Questions on a minibinder for a Fomitopsis schrenkii PPPDE domain protein

The starting design is a 64-residue minibinder with two helices, set against a PPPDE domain-containing protein from Fomitopsis schrenkii. Structures and binding outcomes here all come from computer prediction, with nothing measured in a lab.

Target sequence: MRNYRVYLAQYSGNVHRPNDPNRHMEIVVITRLEGKTEIGIAFHITGDTTSWRFTVTEDLHWINSAYCGRIPLGTIPATPTALQALENLLRTNHIYHNDAMFNCQRWAWTAGLLMIEHKYPVIEFPHDFRAFLEAMEASYGNWNNGNDSD

Starting binder: KLTEKQRISLFIALVRKVQRLSRKAIRKWEEYVEGGDEAALKEFFETLEKIIDTIEFMEEVLRQ

Modelled complex:
């Protein structure tokens, strides 16, 4: 694997519900295959309005029963150095506490913008939050209609 | 290796993927029959191939 694929993935407690405002969003880097199973690393925030923190989840089986779509964030070189550089960058993405407007979705959106600012090859990424939510809902629709590639 | 909980979760996701692909296959067949859309016929067969691939993946998950 010469490059790792990078996605912004979403997860729901009820995958049958469109426009679910409570979907968890995370940046996933696919780092290996075990048979047909894609394993990766997630970068996201966990907690609640008072305790949001940057979290790295390793050995991630990113396709699970809550998965309901993704958008691409391009690729990175398949090296430990490139992976660590991405982690270091995303760790700098600002986290707000005690702000009712801030959640994992806003964090994931600004993480994608931060990647663009730092010259990652992200294509067609929404530059305003409403457009981002619309893109994520479109990805849910593609997933639900059998039109996603995974 | 997957834990039992992870294996069940992935299996459910794959069963649901077969459901979504089956609905898509029906739509593409109907588009072909209704309007003679040759691209829809191609997509129908491609979707059947994805269903088969997904079932094979489900079998792999059951084996570990």

The binder's first helix makes most of the contacts. Its early turns, with the loop before them, lie against target residues His61 to Ser65. Farther along, its arginines and lysines hydrogen bond to the target between Trp143 and Asp150, largely through backbone atoms. The second helix meets target Gly35, Lys36 and Thr37. Each candidate makes one or two changes to the incumbent, the best design so far, and is compared with it.

Q: Binder Arg27, in the first helix, hydrogen bonds to the backbone of target Asn145. Is Arg27Glu predicted to be neutral for binding?

A: No, it is detrimental, and the starting design remains the incumbent. Glu27 has no lasting contact with the target, and binder Lys24 loses its bond to the backbone of target Gly146. Glutamate cannot donate a hydrogen bond to a backbone carbonyl as arginine can, which probably loosens this end of the helix.

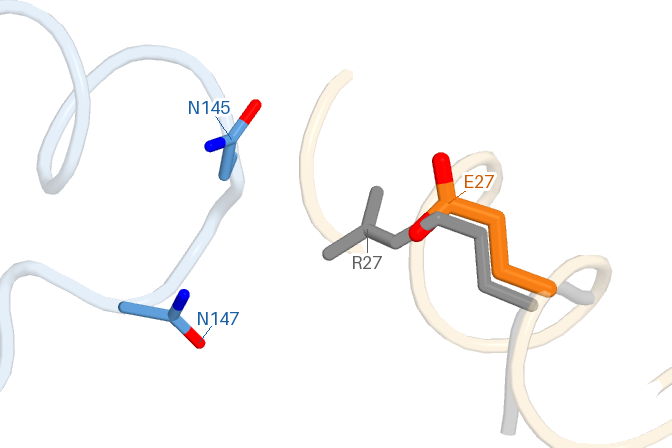
Arg27Glu near target Asn145 and Asn147, with the old side chain gray, the new one orange and target residues blue. In every panel, a dashed line is a polar contact in that particular model; the text follows the consensus of the predictions, so the two can differ.

Q: Binder Gln6, in the first helix, grazes target His61, while Glu38, in the second, has no regular target contact. Do Gln6Glu and Glu38Leu together strengthen or weaken the modelled complex?

A: They do neither to any clear degree, and are not kept. Glu6 packs against target His61, and Leu38 stays out of the interface. Glutamate's resemblance to glutamine in size and polarity may make it an easy substitute.

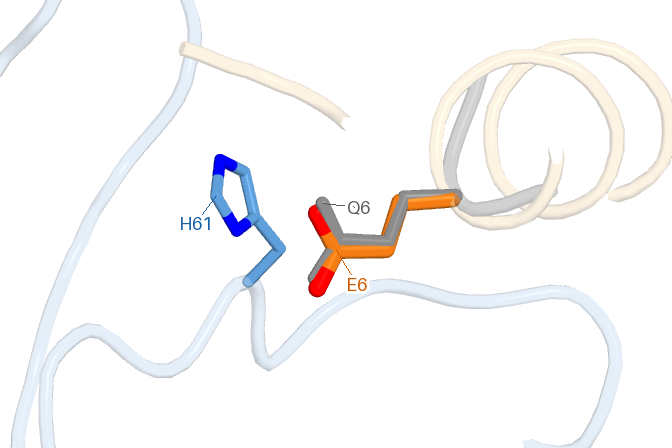
Gln6Glu beside target His61.

Q: Binder Arg20, in the first helix, rests on target Trp143 and Asn144 and bonds to the Trp143 backbone. Binder Glu60, in the second, rests on target Gly35 and Lys36 and bonds to the Lys36 backbone. What is the computed verdict on Arg20Leu with Glu60Trp?

A: Strongly detrimental, so both are dropped. The binder can no longer be placed reliably. The pair removes polar contacts from both helices, and this candidate cannot separate the two effects.

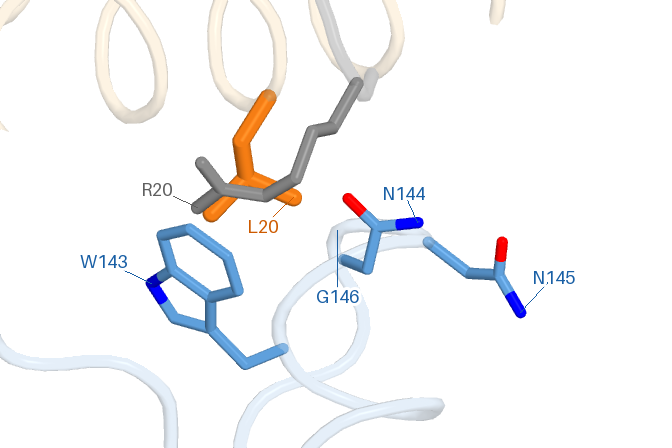
Arg20Leu with target residues Trp143 through Gly146.

Q: Is Glu60Lys, which replaces the binder glutamate lying against target Gly35 and Lys36, expected to be neutral for binding?

A: No, it is detrimental and is set aside. Lys60 keeps no steady hold on the target. Lysine cannot accept the backbone hydrogen bond that glutamate did, and its charge may be unwelcome beside target Lys36.

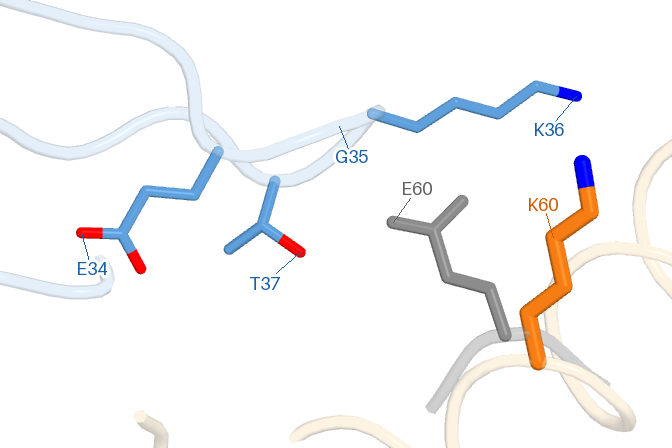
Glu60Lys with target Glu34, Gly35, Lys36 and Thr37.

Q: Does Glu60Leu, an uncharged replacement for that same partner of target Gly35 and Lys36, strengthen or weaken the predicted complex?

A: It weakens it, and Glu60 stays. Leucine also loses touch with the target, so repulsion alone cannot explain the trouble at this position. More likely, both replacements miss the carboxylate's bond to the target backbone.

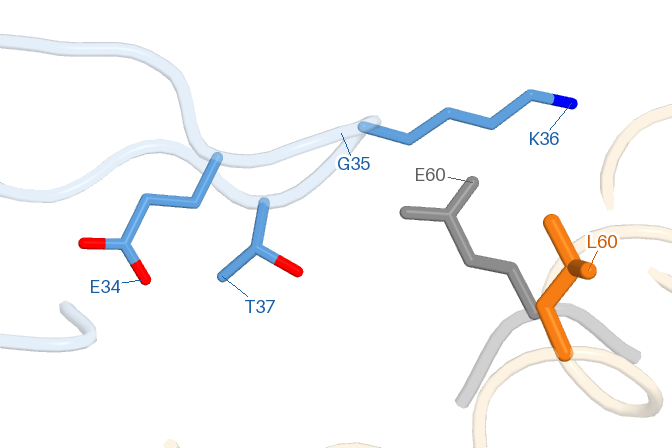
Glu60Leu beside target residues Glu34 through Thr37.

Q: In the first helix, binder Ser9 hydrogen bonds to target Ser65 through both backbone and side chain. Binder Lys24 bonds to target Asn147 and the backbone of Gly146, against which it also packs. What is the predicted verdict on Ser9Gln with Lys24Gln?

A: Heavily detrimental, and neither is retained. No trustworthy binding arrangement emerges. Glutamine may be too long for the close approach at position 9, and it removes a positive charge at 24, but either change or both could be responsible.

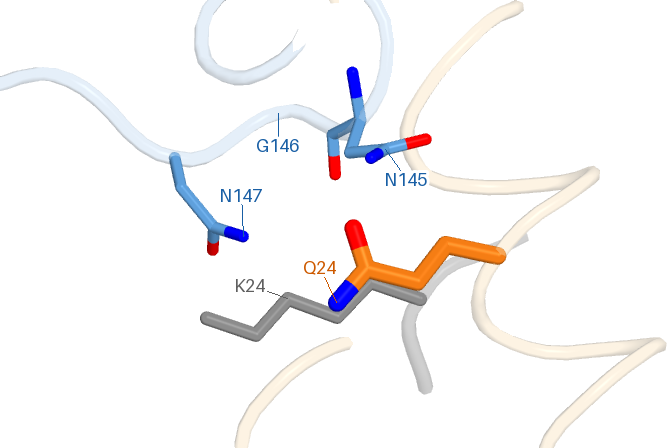
Lys24Gln with target Asn145, Gly146 and Asn147.

Q: Binder Gln6 only brushes target His61. Is Gln6Leu neutral for computed binding?

A: No, it is detrimental, so Gln6 stays. Leu6 packs against target His61, as glutamate did in a candidate that held level. The contacts do not explain the difference, though a polar side chain may suit this spot better.

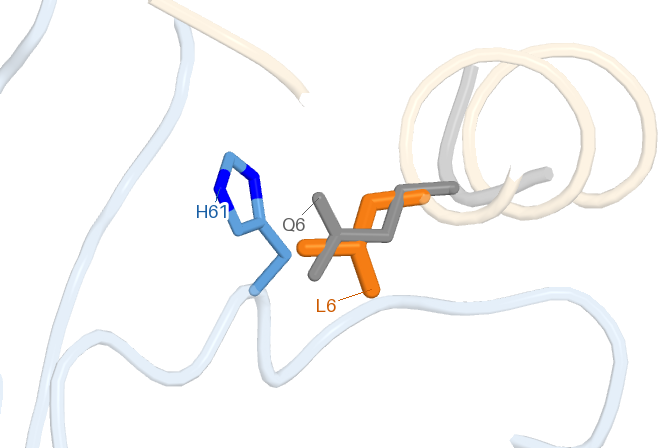
Gln6Leu beside target His61.

Q: Binder Arg16, in the first helix, touches target Val15 and bonds to the backbone of target Ser65. Binder Phe57, in the second, lies on target Lys36 and Thr37. Do Arg16Pro and Phe57Ala strengthen or weaken the modelled complex?

A: They weaken it greatly and are discarded. The binder's position becomes uncertain. Proline tends to disrupt a helix and alanine removes a packing ring, so either could plausibly account for the loss.

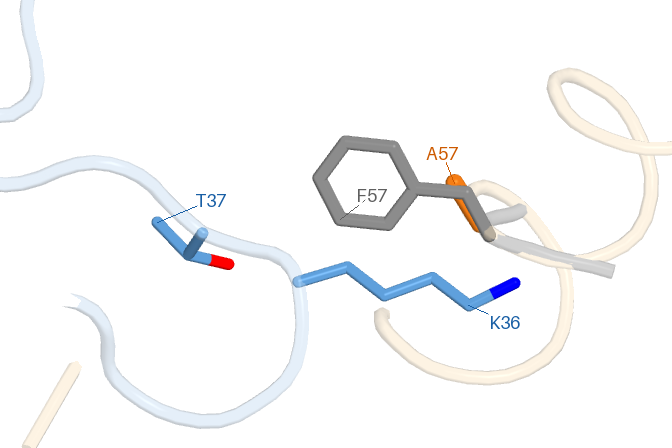
Phe57Ala near target Lys36 and Thr37, with the variant laid onto the earlier design's pose.

Q: Binder Lys50, in the second helix, makes no consistent contact with the target. What is the computed verdict on Lys50Arg?

A: Beneficial, and this candidate becomes the incumbent. Arg50 hydrogen bonds to the backbone of target Gly146 and Asp148 and forms a salt bridge with Asp148. The charge is the same as before, so the gain probably comes from arginine's longer reach and broad guanidinium group, which can engage several oxygens at once.

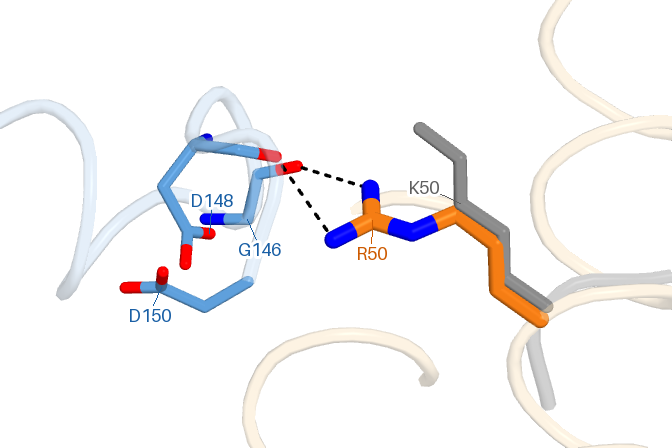
Lys50Arg with target Gly146, Asp148 and Asp150.

Q: Binder Ala13, in the first helix, sits against target Asn64. Is Ala13Arg predicted to leave binding as it is?

A: No, it is very detrimental, and Ala13 stays. The prediction gives no dependable placement for the binder. The helix probably lies too close to the target loop here to accommodate such a long side chain.

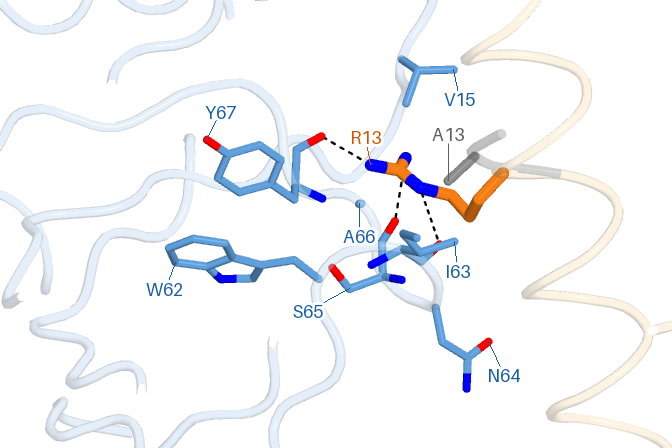
Ala13Arg with target Val15 and residues Trp62 through Tyr67.

Q: Binder Arg20 lies along target Trp143 and Asn144 and bonds to the Trp143 backbone. Does Arg20His strengthen or weaken the predicted complex?

A: It weakens it sharply and is not adopted. The binding geometry is left in doubt. Histidine can donate a hydrogen bond, but it is shorter and usually uncharged, so it probably cannot match arginine's reach to the target backbone.

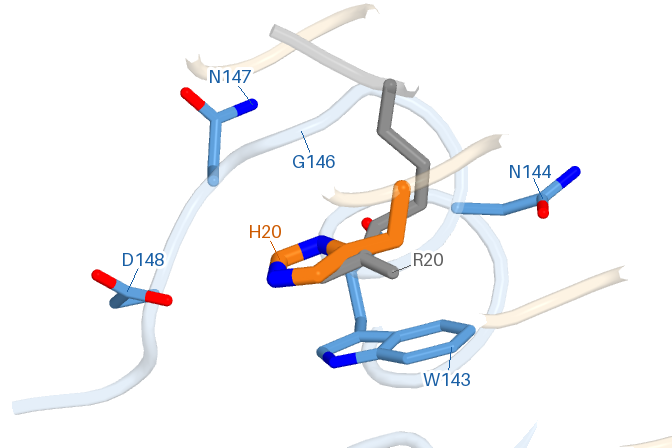
Arg20His with target Trp143, Asn144, Gly146, Asn147 and Asp148.

Q: Binder Leu10, in the first helix, packs against target Ile63. What is the modelled verdict on Leu10Ala?

A: Detrimental, so the incumbent keeps Leu10. Ala10 touches target His61 instead of Ile63. Losing the hydrophobic contact between leucine and isoleucine is the likely cost.

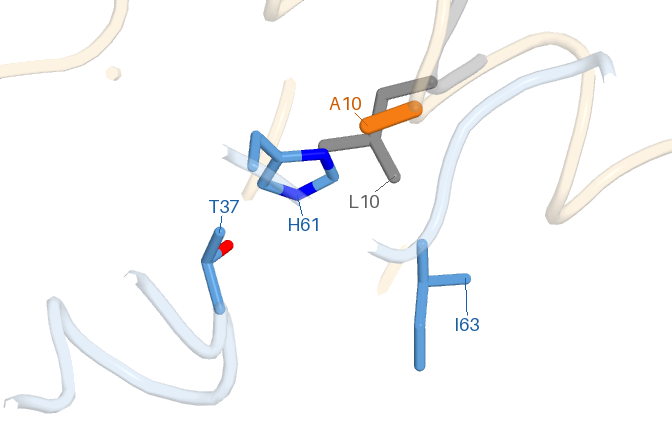
Leu10Ala with target Thr37, His61 and Ile63.

Q: Is Arg20Glu, which reverses the charge of the binder residue touching target Trp143 and Asn144, expected to be neutral for binding?

A: No, it is severely detrimental and is dropped. The binder has no convincing place on the target. Glutamate, like leucine and histidine, lacks arginine's combination of length, positive charge and hydrogen bond donors, which this site appears to need.

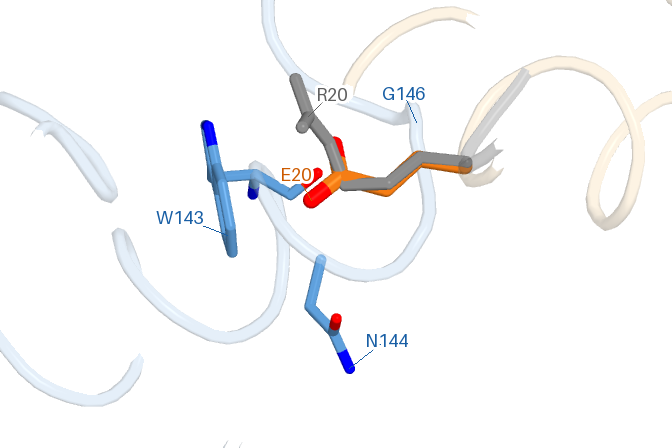
Arg20Glu near target Trp143, Asn144 and Gly146, with the variant laid onto the earlier design's pose.

Q: Binder Phe57 lays its ring against target Lys36 and Thr37. Does Phe57Glu strengthen or weaken the computed complex?

A: It weakens it by a large margin, and Phe57 stays. Glu57 only skims target Lys36, while binder Glu60 loses both its packing and its backbone bond with that lysine. An opposite charge does not make up for the ring, which seems to help seat this end of the second helix.

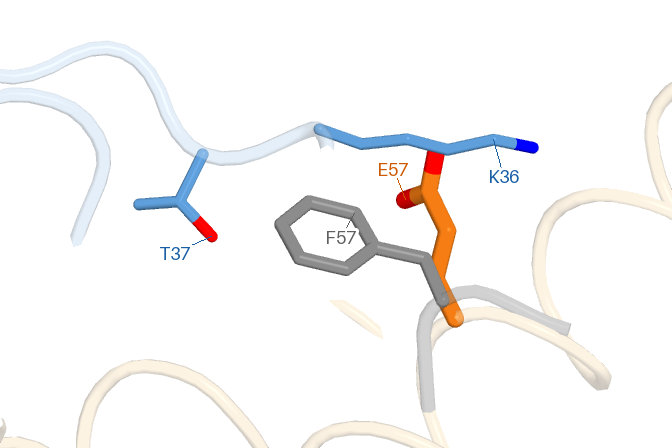
Phe57Glu beside target Lys36 and Thr37.

Q: Binder Leu2, in the loop before the first helix, rests on target His61. What is the predicted verdict on Leu2Met?

A: Beneficial, and Met2 joins Arg50 in the new incumbent. It rests on the same target histidine, so the contacts offer no clear explanation. The longer, more flexible methionine may simply fit the ring better.

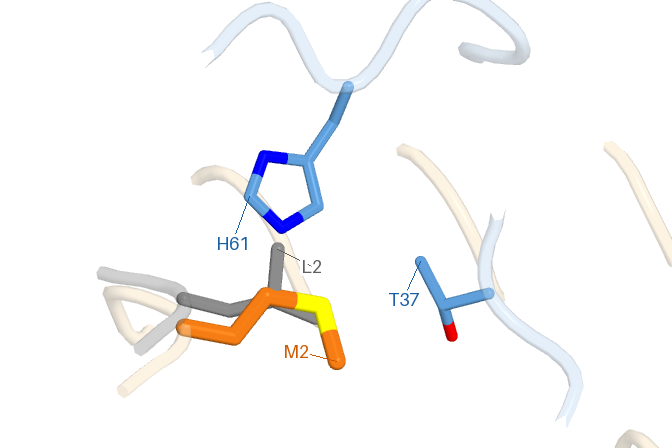
Leu2Met with target Thr37 and His61.

Q: In the incumbent's second helix, Asp53 grazes target Lys36 and Phe57 packs against it. Are Asp53Lys and Phe57His together neutral for modelled binding?

A: No, they are beneficial, and both are carried forward. Lys53 has no stable target contact, while His57 packs against target Lys36 and Thr37 and hydrogen bonds to Thr37. Binder Leu10 now also touches that threonine. Binder Lys17 and Arg50 gain salt bridges with target Asp150, although Lys17 gives up its bond to that residue's backbone.

Histidine keeps a ring at position 57 and adds a polar partner for the threonine. Asp53Lys makes the binder more positive, which may suit the target's aspartates. Neither is tested alone, so the credit belongs to the pair.

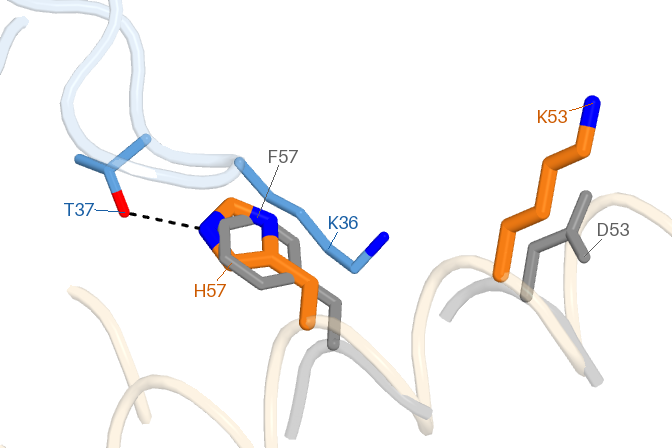
Phe57His and Asp53Lys with target Lys36 and Thr37.

Q: Binder Arg23, in the first helix, bonds to the backbone of target Asn144, and Glu56, in the second, now only brushes target Lys36. Do Arg23Met and Glu56Asp strengthen or weaken the predicted complex?

A: Neither, to any clear extent, and the incumbent stands. Met23 has no regular target contact, Asp56 still brushes target Lys36, and binder Arg16 loses its bond to the backbone of target Ser65. These bonds may be dispensable while the remaining contacts hold.

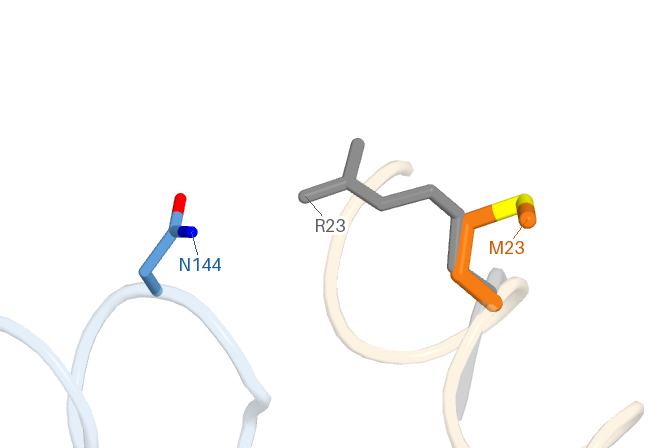
Arg23Met beside target Asn144.

The best design overall carries Leu2Met, Lys50Arg, Asp53Lys and Phe57His. It is predicted to bind far better than the starting design, and its interface is modelled with confidence.

Final binder: KMTEKQRISLFIALVRKVQRLSRKAIRKWEEYVEGGDEAALKEFFETLERIIKTIEHMEEVLRQ

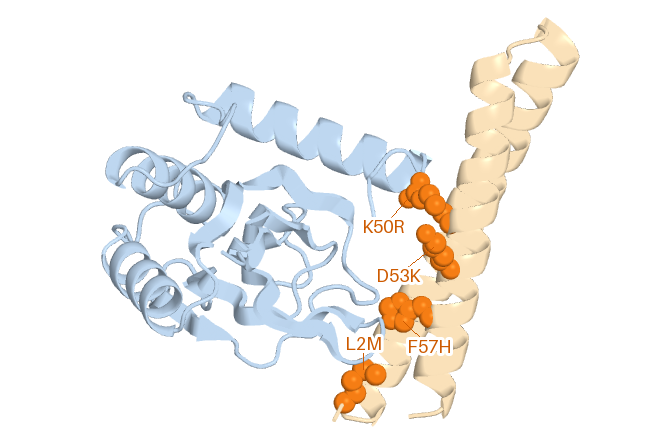
The whole final complex, with the target pale blue, the binder pale orange and the side chains that differ from the start as orange spheres.

Along the target stretch from Trp143 to Asp150, the predictions favor long, positively charged side chains that can bond to backbone oxygens and aspartates. Binder Arg20 appears essential, and Arg27 and Arg50 each contribute. Lys17 and Lys24 also make contacts there, while Arg23 seems more replaceable. Acidic residues at binder positions 20 and 27 are best avoided.

Against target His61 to Ser65, they favor a close fit, with methionine at binder position 2, leucine at 10, a small residue at 13 and a polar one at 6. Ser9 is worth keeping for its bonds to target Ser65, though it is never changed alone. Bulk at 13 and a shortened side chain at 10 are both disfavored.

At target Gly35 to Thr37, the predictions favor glutamate at binder position 60 to accept a backbone hydrogen bond, and a ring at 57, with histidine alongside Lys53 the best combination tried. Avoid giving up that ring or replacing Glu60 with a basic or hydrophobic side chain.